Substitutions in a nanobody against an alphaproteobacterial toxin

Target, a toxin from Alphaproteobacteria (possibly one domain of it): MPASNLTAYRLTPAAQCDLEDIWLYTAQTWSMAQADRYTDIIEDTFDRLLFMPEMARERPEFDPPVRIHPSSRHLIIYRVEQDQLIILRVLGAGQDWQTILRAADQ

Starting nanobody: QVQLQESGGGLVQAGGSLRLSCAASGNNVDINYAGWYRQAPGKEREFVAGITGNDGLFYADSVKGRFTISRDNAKNTVYLQMNSLKPEDTAVYYCAVRESGRRGSPVVRLYWGQGTQVTVSS

Here is the predicted structure of the unmutated complex.
């Protein structure tokens, strides 16, 4: 049970690209101001997960197991490794995220 | 250089109240993102309360309705108001505060205080 004394969260390169893609899509569809607001909400969720990583259960159907927590129209895919919370992906809730995550297992 | 100093702990009878303070010094912390944790003897440290920059307030179920987290930006201080205290609340209480920095950073750290003892007698 790792959770209660985490010292940081860290985004993988894939998660960083996910956030950049979300910002760009939102900015192109609505506005740069909306893109800033939307990604701020996602990043506030990272802080909440850092405080309480057990909010989402571990999902053993993935290898290695991950935790999945919603933020607005996206899902945050993460796990805890030692004293750090690792943000693996930020995927659209309407995407086939299960297939995406299973492909990454390979 | 970041320093977090908890204070306000002590001995109190069940049903009483305490207010914990976490004074932050240094230029690498953002008290708009802070949390309180506690650790009883022989137990793992557990989350108590947290606050985020979008005014999100989050509480462990065991303290909801009794504890309130708040902050005072002028004093660079985070508070935990603890009411209706129970013997089960006896623990060392720690504050944790987010590293300051721009949005989009791929790594964000928490800084931890040294803790303050709260003892609730029956």
């Amino acid at each position: 049970m790792p959770a209660s004394n985490l010292t940081a969260y860290r985004l993988t390169p894939a998660a960083q690209c996910d956030l950049e893609d979300i910002w760009l899509y939102t900015a192109q569809t609505w506005s740069m101001a909306q893109a800033d607001r939307y990604t701020d909400i996602i990043e506030d969720t990272f802080d909440r997960l850092l405080f309480m990583p057990e909010m989402a259960r571990e999902r053993p159907e993935f290898d290695p197991p991950v935790r999945i927590h919603p933020s607005s129209r996206h899902l945050i895919i993460y796990r805890v490794e030692q004293d750090q919370l690792i943000i693996l992906r930020v995927l659209g809730a309407g995407q086939d995220w299960q297939t995406i995550l299973r492909a990454a297992d390979q | 250089q970041v320093q977090l100093q908890e204070s306000g702990g002590g001995l109190v009878q069940a049903g009483g109240s305490l207010r914990l303070s976490c004074a932050a010094s240094g230029n690498n912390v953002d008290i708009n993102y802070a949390g309180w944790y506690r650790q009883a003897p022989g137990k793992e440290r557990e989350f108590v309360a947290g606050i985020t920059g979008n005014d999100g307030l989050f509480y462990a179920d065991s303290v909801k309705g009794r504890f309130t987290i708040s902050r005072d930006n002028a004093k660079n201080t985070v508070y935990l108001q603890m009411n209706s205290l129970k013997p089960e609340d006896t623990a060392v209480y720690y504050c944790a505060v987010r590293e300051s920095g721009r949005r989009g950073s791929p790594v964000v750290r928490l800084y931890w205080g040294q803790g303050t003892q709260v003892t609730v007698s029956s």

Numbering is sequential along each chain, with no antibody scheme. All structures here are computed models of the complex, and every binding outcome is a prediction from them, not a measurement.

The site combines a target strand with a neighboring helix. In the starting design, which is the first working design, the binder's CDR3 pairs backbone to backbone with target T7, Y9 and L11. Binder Y33, N54, R98 and R103 face the helix's acidic D40, E43, D44 and D47, while framework residues meet target F51, M52 and the N-terminal loop.

1. After G50W in CDR2, the binder is predicted to hold the target far more loosely than the working design does. The glycine makes no steady contact, and with tryptophan the complex has no reliable model. A large ring probably lacks room here, near target D47 and F51. G50 stays.

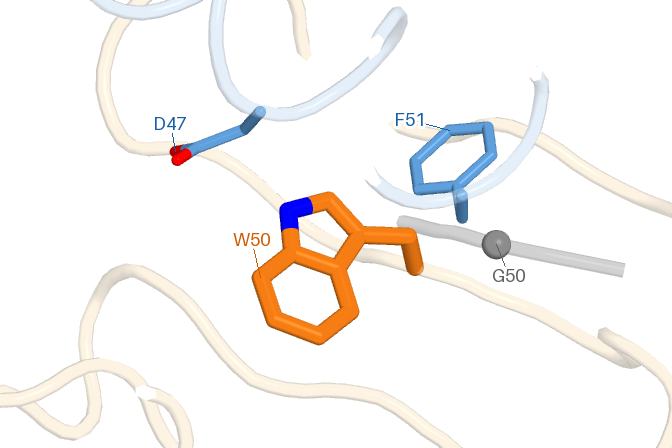
G50W near target D47 and F51, with the old side chain in gray, the new one in orange and target residues in blue. In every panel, a dashed line is a polar contact in that particular model; a bond that most other predictions lack is treated as absent in the text.

2. Due to N54K, R103S and L110S, the modeled interaction is severely undermined. Beforehand, binder N54 hydrogen-bonds to target D44, R103 forms salt bridges with target D40 and E43, and L110 rests on target T7, L50 and F51. The variant finds no dependable placement. It gives up both charge pairing and hydrophobic bulk, but their effects cannot be separated, and the set is discarded.

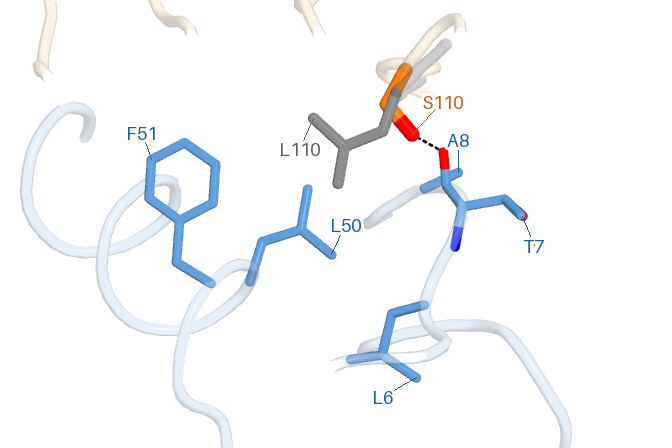
L110S beside target T7, L50 and F51.

3. What the T52S, R103A, P106G variant does to predicted binding is reduce it. In CDR2, S52 gains a hydrogen bond to the backbone of target D44. In CDR3, A103 trades the arginine's salt bridges for packing on target Y9, L11, E43 and F46, and G106 keeps the backbone bond to target L11 but leaves Q16. Lost charge pairing and a more flexible loop may both cost something. None is kept.

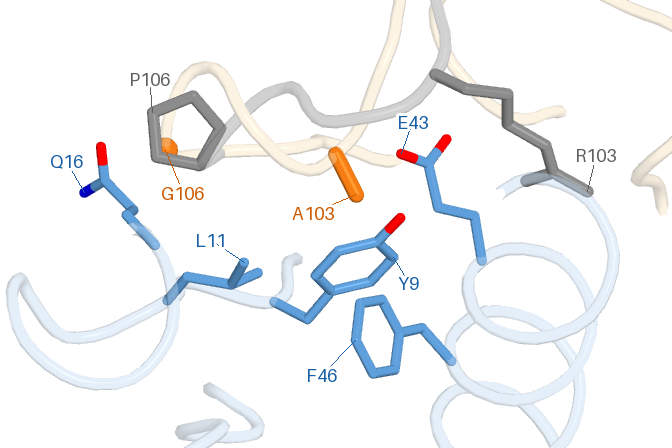
R103A and P106G with target Y9, L11, Q16, E43 and F46, the old binder superimposed on the new pose.

4. After N54P, G104F and V107I, the binder is expected to grip more tightly than the working design. In CDR3, G104 offers just a backbone bond to target E43, whereas F104 also lays a ring against target L19, E20, W23, T39 and E43. Binder I107 reaches target A8 as well as R10, R103 picks up target D36, and P54 gives up the hydrogen bond to target D44. Burying the ring seems the likeliest benefit, though the substitutions arrive together. This variant becomes the working design.

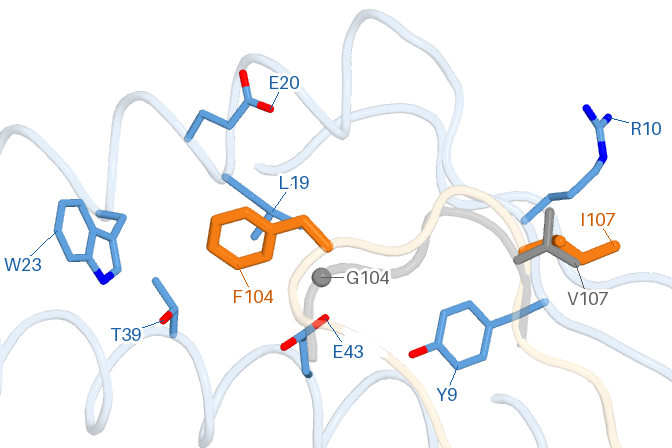
G104F and V107I among target R10, L19, E20, W23, T39 and E43.

5. Due to F58Y, R103S and V108S, the predicted interaction is badly weakened. In the working design, F58 of CDR2 leans on target R48, R103 pairs with target D36 and D40, and V108 lies against target Y9. No credible complex emerges for the variant. Serine can replace neither the arginine's charge nor the valine's nonpolar surface, which may explain the result. The set is dropped.

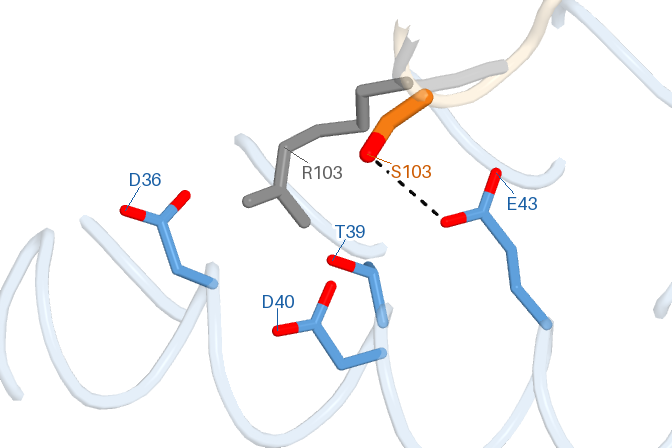
R103S near target D36, T39, D40 and E43.

6. The V108T, R109M, L110I variant reduces computed binding. These CDR3 substitutions preserve the backbone pairing: T108 still meets target Y9, and position 109 only grazes the target either way. However, I110 no longer reaches target F51, and binder Y37 loses its bond to that residue's backbone. A poorer fit around F51 is a plausible cause. The working design stands.

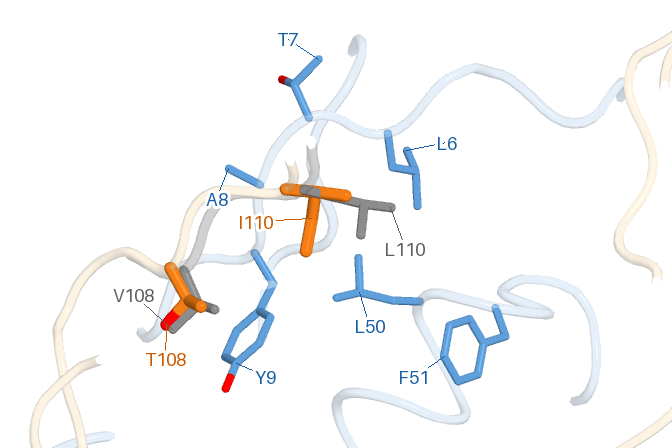
L110I and V108T along target T7, A8, Y9, L50 and F51.

7. After Y33N, R102I and V108Y, the modeled hold on the target is much looser. In CDR1, the shorter N33 still touches target D47 but loses the tyrosine's hydrogen bond to D44. Binder I102 gives up the arginine's faint contact with target E43, while Y108 adds a hydrogen bond to it. Framework R45 and W112 stop packing on target N5. No single cause is isolated, and nothing is retained.

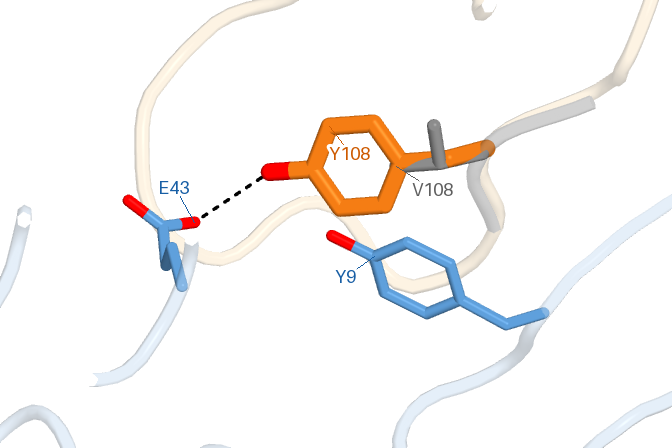
V108Y beside target Y9 and E43.

8. Due to F104I alone, the predicted interaction is sharply undermined. The phenylalanine's packing on target L19, E20, W23, T39 and E43 disappears, along with its backbone bonds, and isoleucine makes no steady contact. Hydrophobicity is apparently not enough: this patch seems to suit the reach and flat face of a ring. F104 stays.

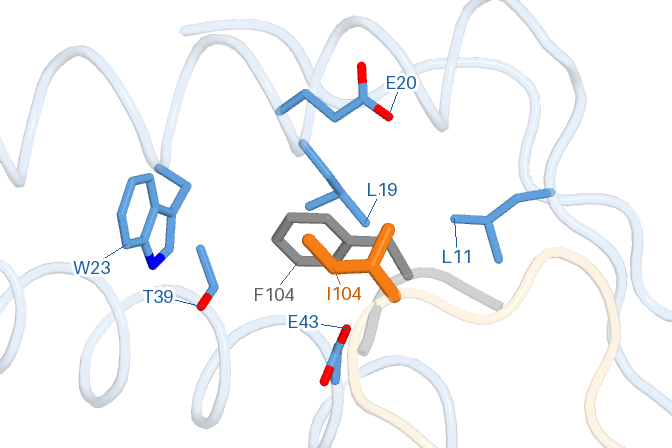
F104I facing target L19, E20, W23, T39 and E43.

9. What I51Y, P106Y and V108Y do to predicted binding is essentially nothing. Position 51 in CDR2 still hardly touches the target. Binder Y106 adds contacts with target P13 and Q16, and Y108 keeps the pairing with target Y9, but binder Y33 loses target D44 and D47. Gains and losses may cancel. Tyrosine at 108 is tolerable here, which suggests it does not by itself explain variant 7. The working design is unchanged.

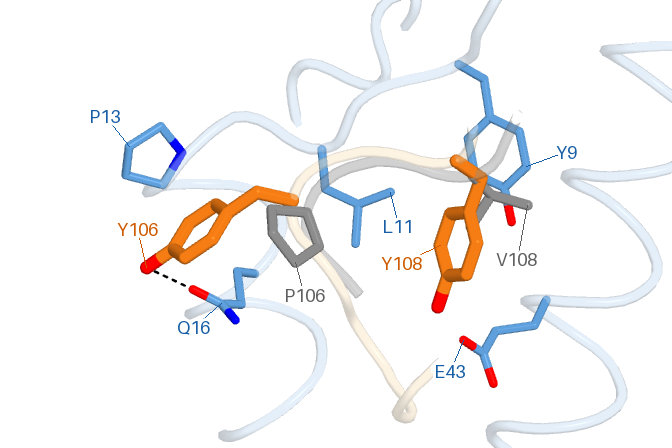
P106Y and V108Y near target Y9, L11, P13, Q16 and E43.

10. After S105A in CDR3, the binder is predicted to hold on about as tightly as before. Both residues merely brush target L11, Q16 and E43, so the hydroxyl seems to contribute little. S105 is retained.

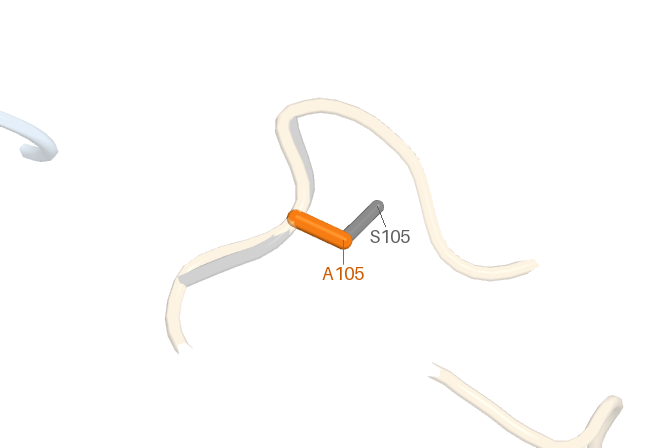
S105A, with no target residue near enough to draw.

11. Due to L110I, the computed interaction is weakened. Isoleucine keeps the backbone bond to target T7 and the packing on L50 and F51, but no longer packs on T7. In variant 6 it loses F51 instead, so branching close to the backbone seems to stop it covering the whole patch. L110 stays.

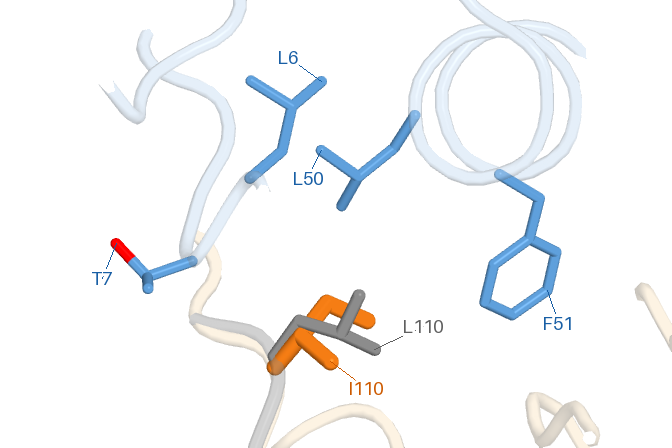
L110I against target L6, T7, L50 and F51.

12. The L110S variant greatly reduces predicted binding. The backbone bond to target T7 survives, but all packing on T7, L50 and F51 is gone, and binder R109 now sits near the like-charged target R10. Backbone pairing apparently needs a nonpolar side chain to support it here. This loss could account for much of variant 2, and leucine again stays.

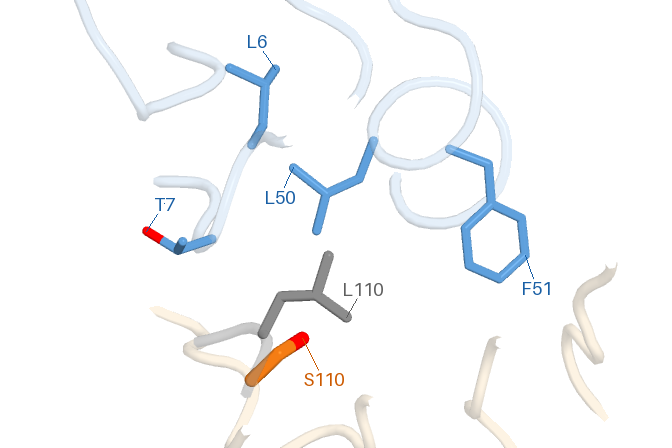
L110S against target L6, T7, L50 and F51.

13. After G101A in CDR3, the binder is expected to hold the target more tightly. Neither residue makes steady contact, so the contacts do not explain the gain. Alanine may restrict the loop to shapes that suit binding. The substitution joins the working design.

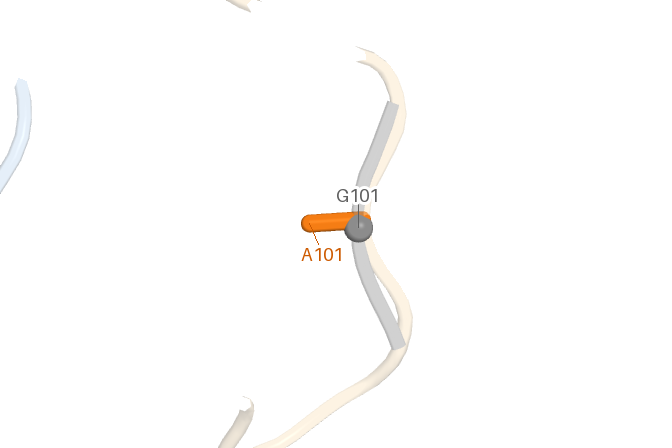
G101A, with no target residue within drawing range.

14. Due to Y33E, I51V and R98G, the modeled interaction is undermined. Binder E33 puts a negative charge beside target D44 and D47, where tyrosine offers a hydrogen bond and packing. In CDR3, G98 abandons the salt bridge to target D47, while V51 remains peripheral. Repulsion and lost charge pairing probably both matter on this acidic helix. The set is discarded.

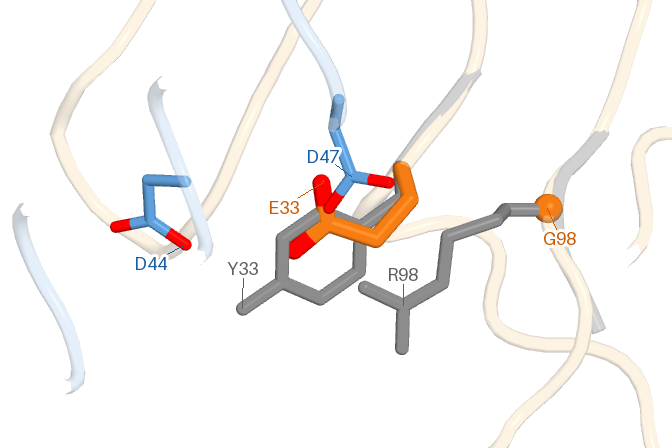
Y33E and R98G opposite target D44 and D47.

15. What T52I does to predicted binding is improve it. Like the threonine, this CDR2 isoleucine lies on target D47, R48 and F51, but it presents more nonpolar surface, which likely suits the F51 ring and the carbon chain of R48. Nearby, binder Y33 gains contact with target F51 as binder F47 loses it. I52 enters the working design.

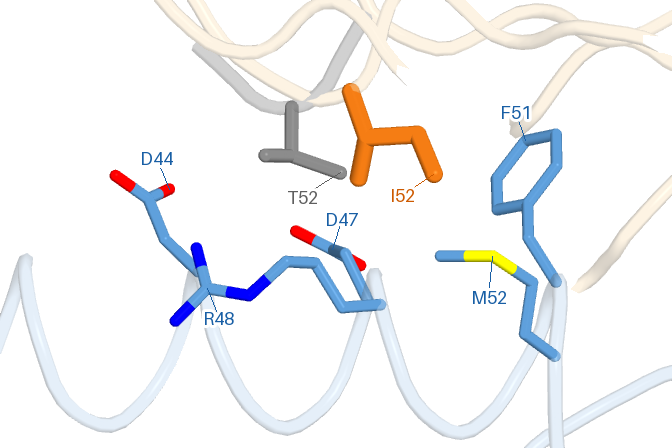
T52I among target D44, D47, R48, F51 and M52.

16. After P106R, the predicted grip about matches the working design's. Arginine keeps the backbone bond to target L11 and adds packing on Q16, while binder Y33 loses its bond to target D44. As in variant 9, this CDR3 position appears to work mainly through its backbone. P106 stays.

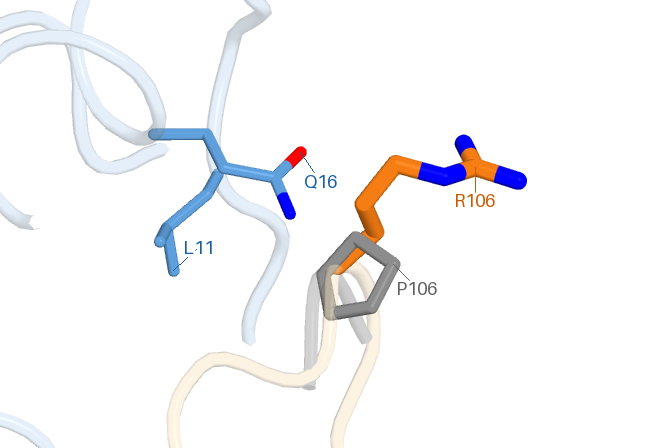
P106R beside target L11 and Q16.

17. Due to I52V, F104I and V108L, the computed interaction is severely undermined. The original residues pack on the target around F51, W23 and Y9, respectively, and the variant has no trustworthy pose. F104I is very damaging alone in variant 8, so it may suffice here, and the other substitutions cannot be judged. None is carried forward.

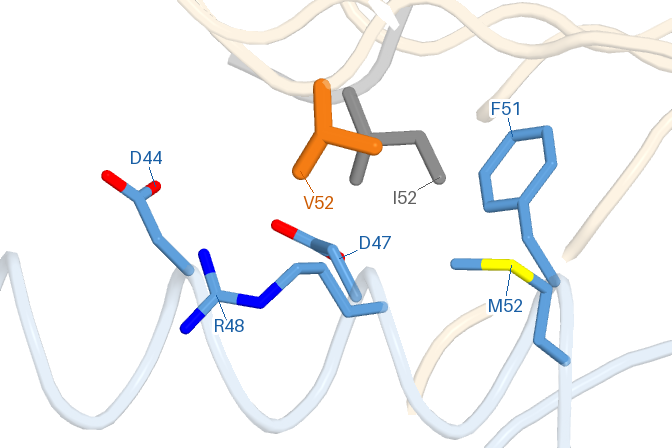
I52V near target D47, R48 and F51, the variant superimposed on the earlier design's pose.

18. The G35V variant leaves predicted binding essentially unchanged. In CDR1, valine packs on target F51, which glycine scarcely reaches, but binder Y33 loses F51 and binder F58 loses target M52. The packing seems to be redistributed with no net gain. G35 stays.

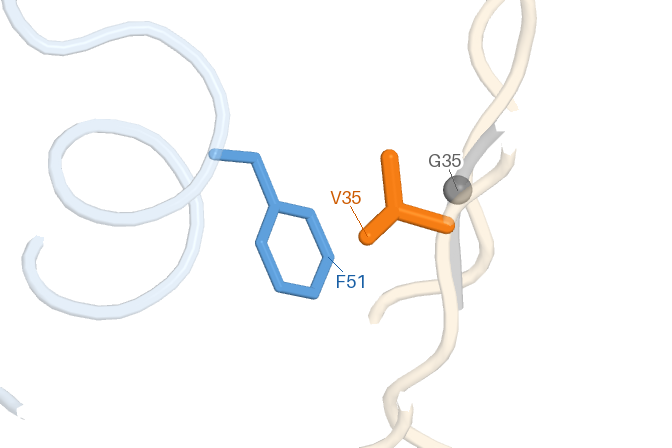
G35V next to target F51.

19. After R98Y, the binder is predicted to hold the target far more loosely. Tyrosine packs on target D47, L50 and F51 and bonds to the backbone of D47, but the salt bridge is gone, and binder Y33 no longer packs on target D47 or F51. The ring probably crowds its neighbor while leaving the acidic side chain without a charged partner. R98 stays.

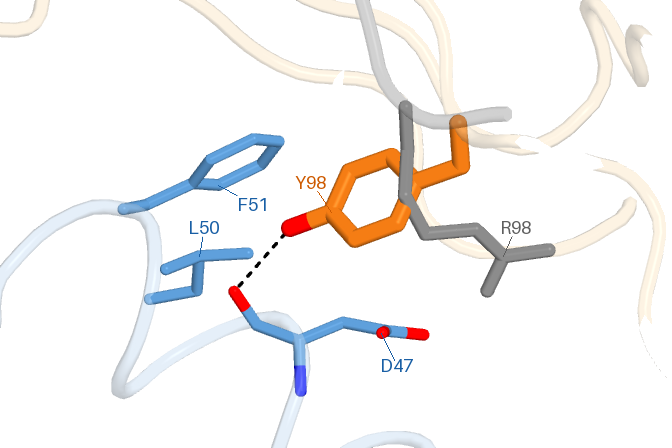
R98Y against target D47, L50 and F51.

The best design overall is variant 15, carrying T52I, N54P, G101A, G104F and V107I. Its modeled interface is confident, and it is predicted to bind far better than the starting nanobody.

Final sequence: QVQLQESGGGLVQAGGSLRLSCAASGNNVDINYAGWYRQAPGKEREFVAGIIGPDGLFYADSVKGRFTISRDNAKNTVYLQMNSLKPEDTAVYYCAVRESARRFSPIVRLYWGQGTQVTVSS

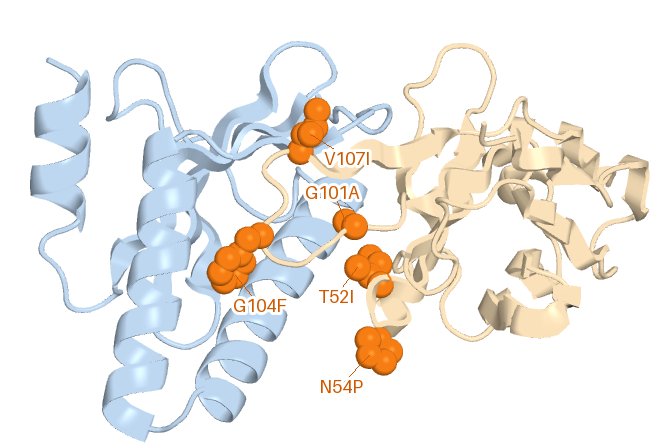
The final complex, with the target in pale blue, the binder in pale orange and side chains that differ from the start as orange spheres.

Against this target, the predictions favor a CDR3 whose backbone at 106, 108 and 110 pairs with target L11, Y9 and T7, supported by well-fitted nonpolar side chains. They favor phenylalanine at binder 104 beside target L19 and W23, leucine at 110 against target T7, L50 and F51, and isoleucine at 52 against target R48 and F51. The acidic helix appears to want R98 opposite target D47 and, on evidence from combined substitutions only, R103 near target D36 and D40 and Y33 near target D44. Alanine is preferred to glycine at 101, while 105 and 106 tolerate some change.

The predictions argue against tryptophan at binder 50, isoleucine at 104, isoleucine or serine at 110, tyrosine at 98 and, less directly, negative charge at 33. An added contact is not expected to help when it displaces an existing one.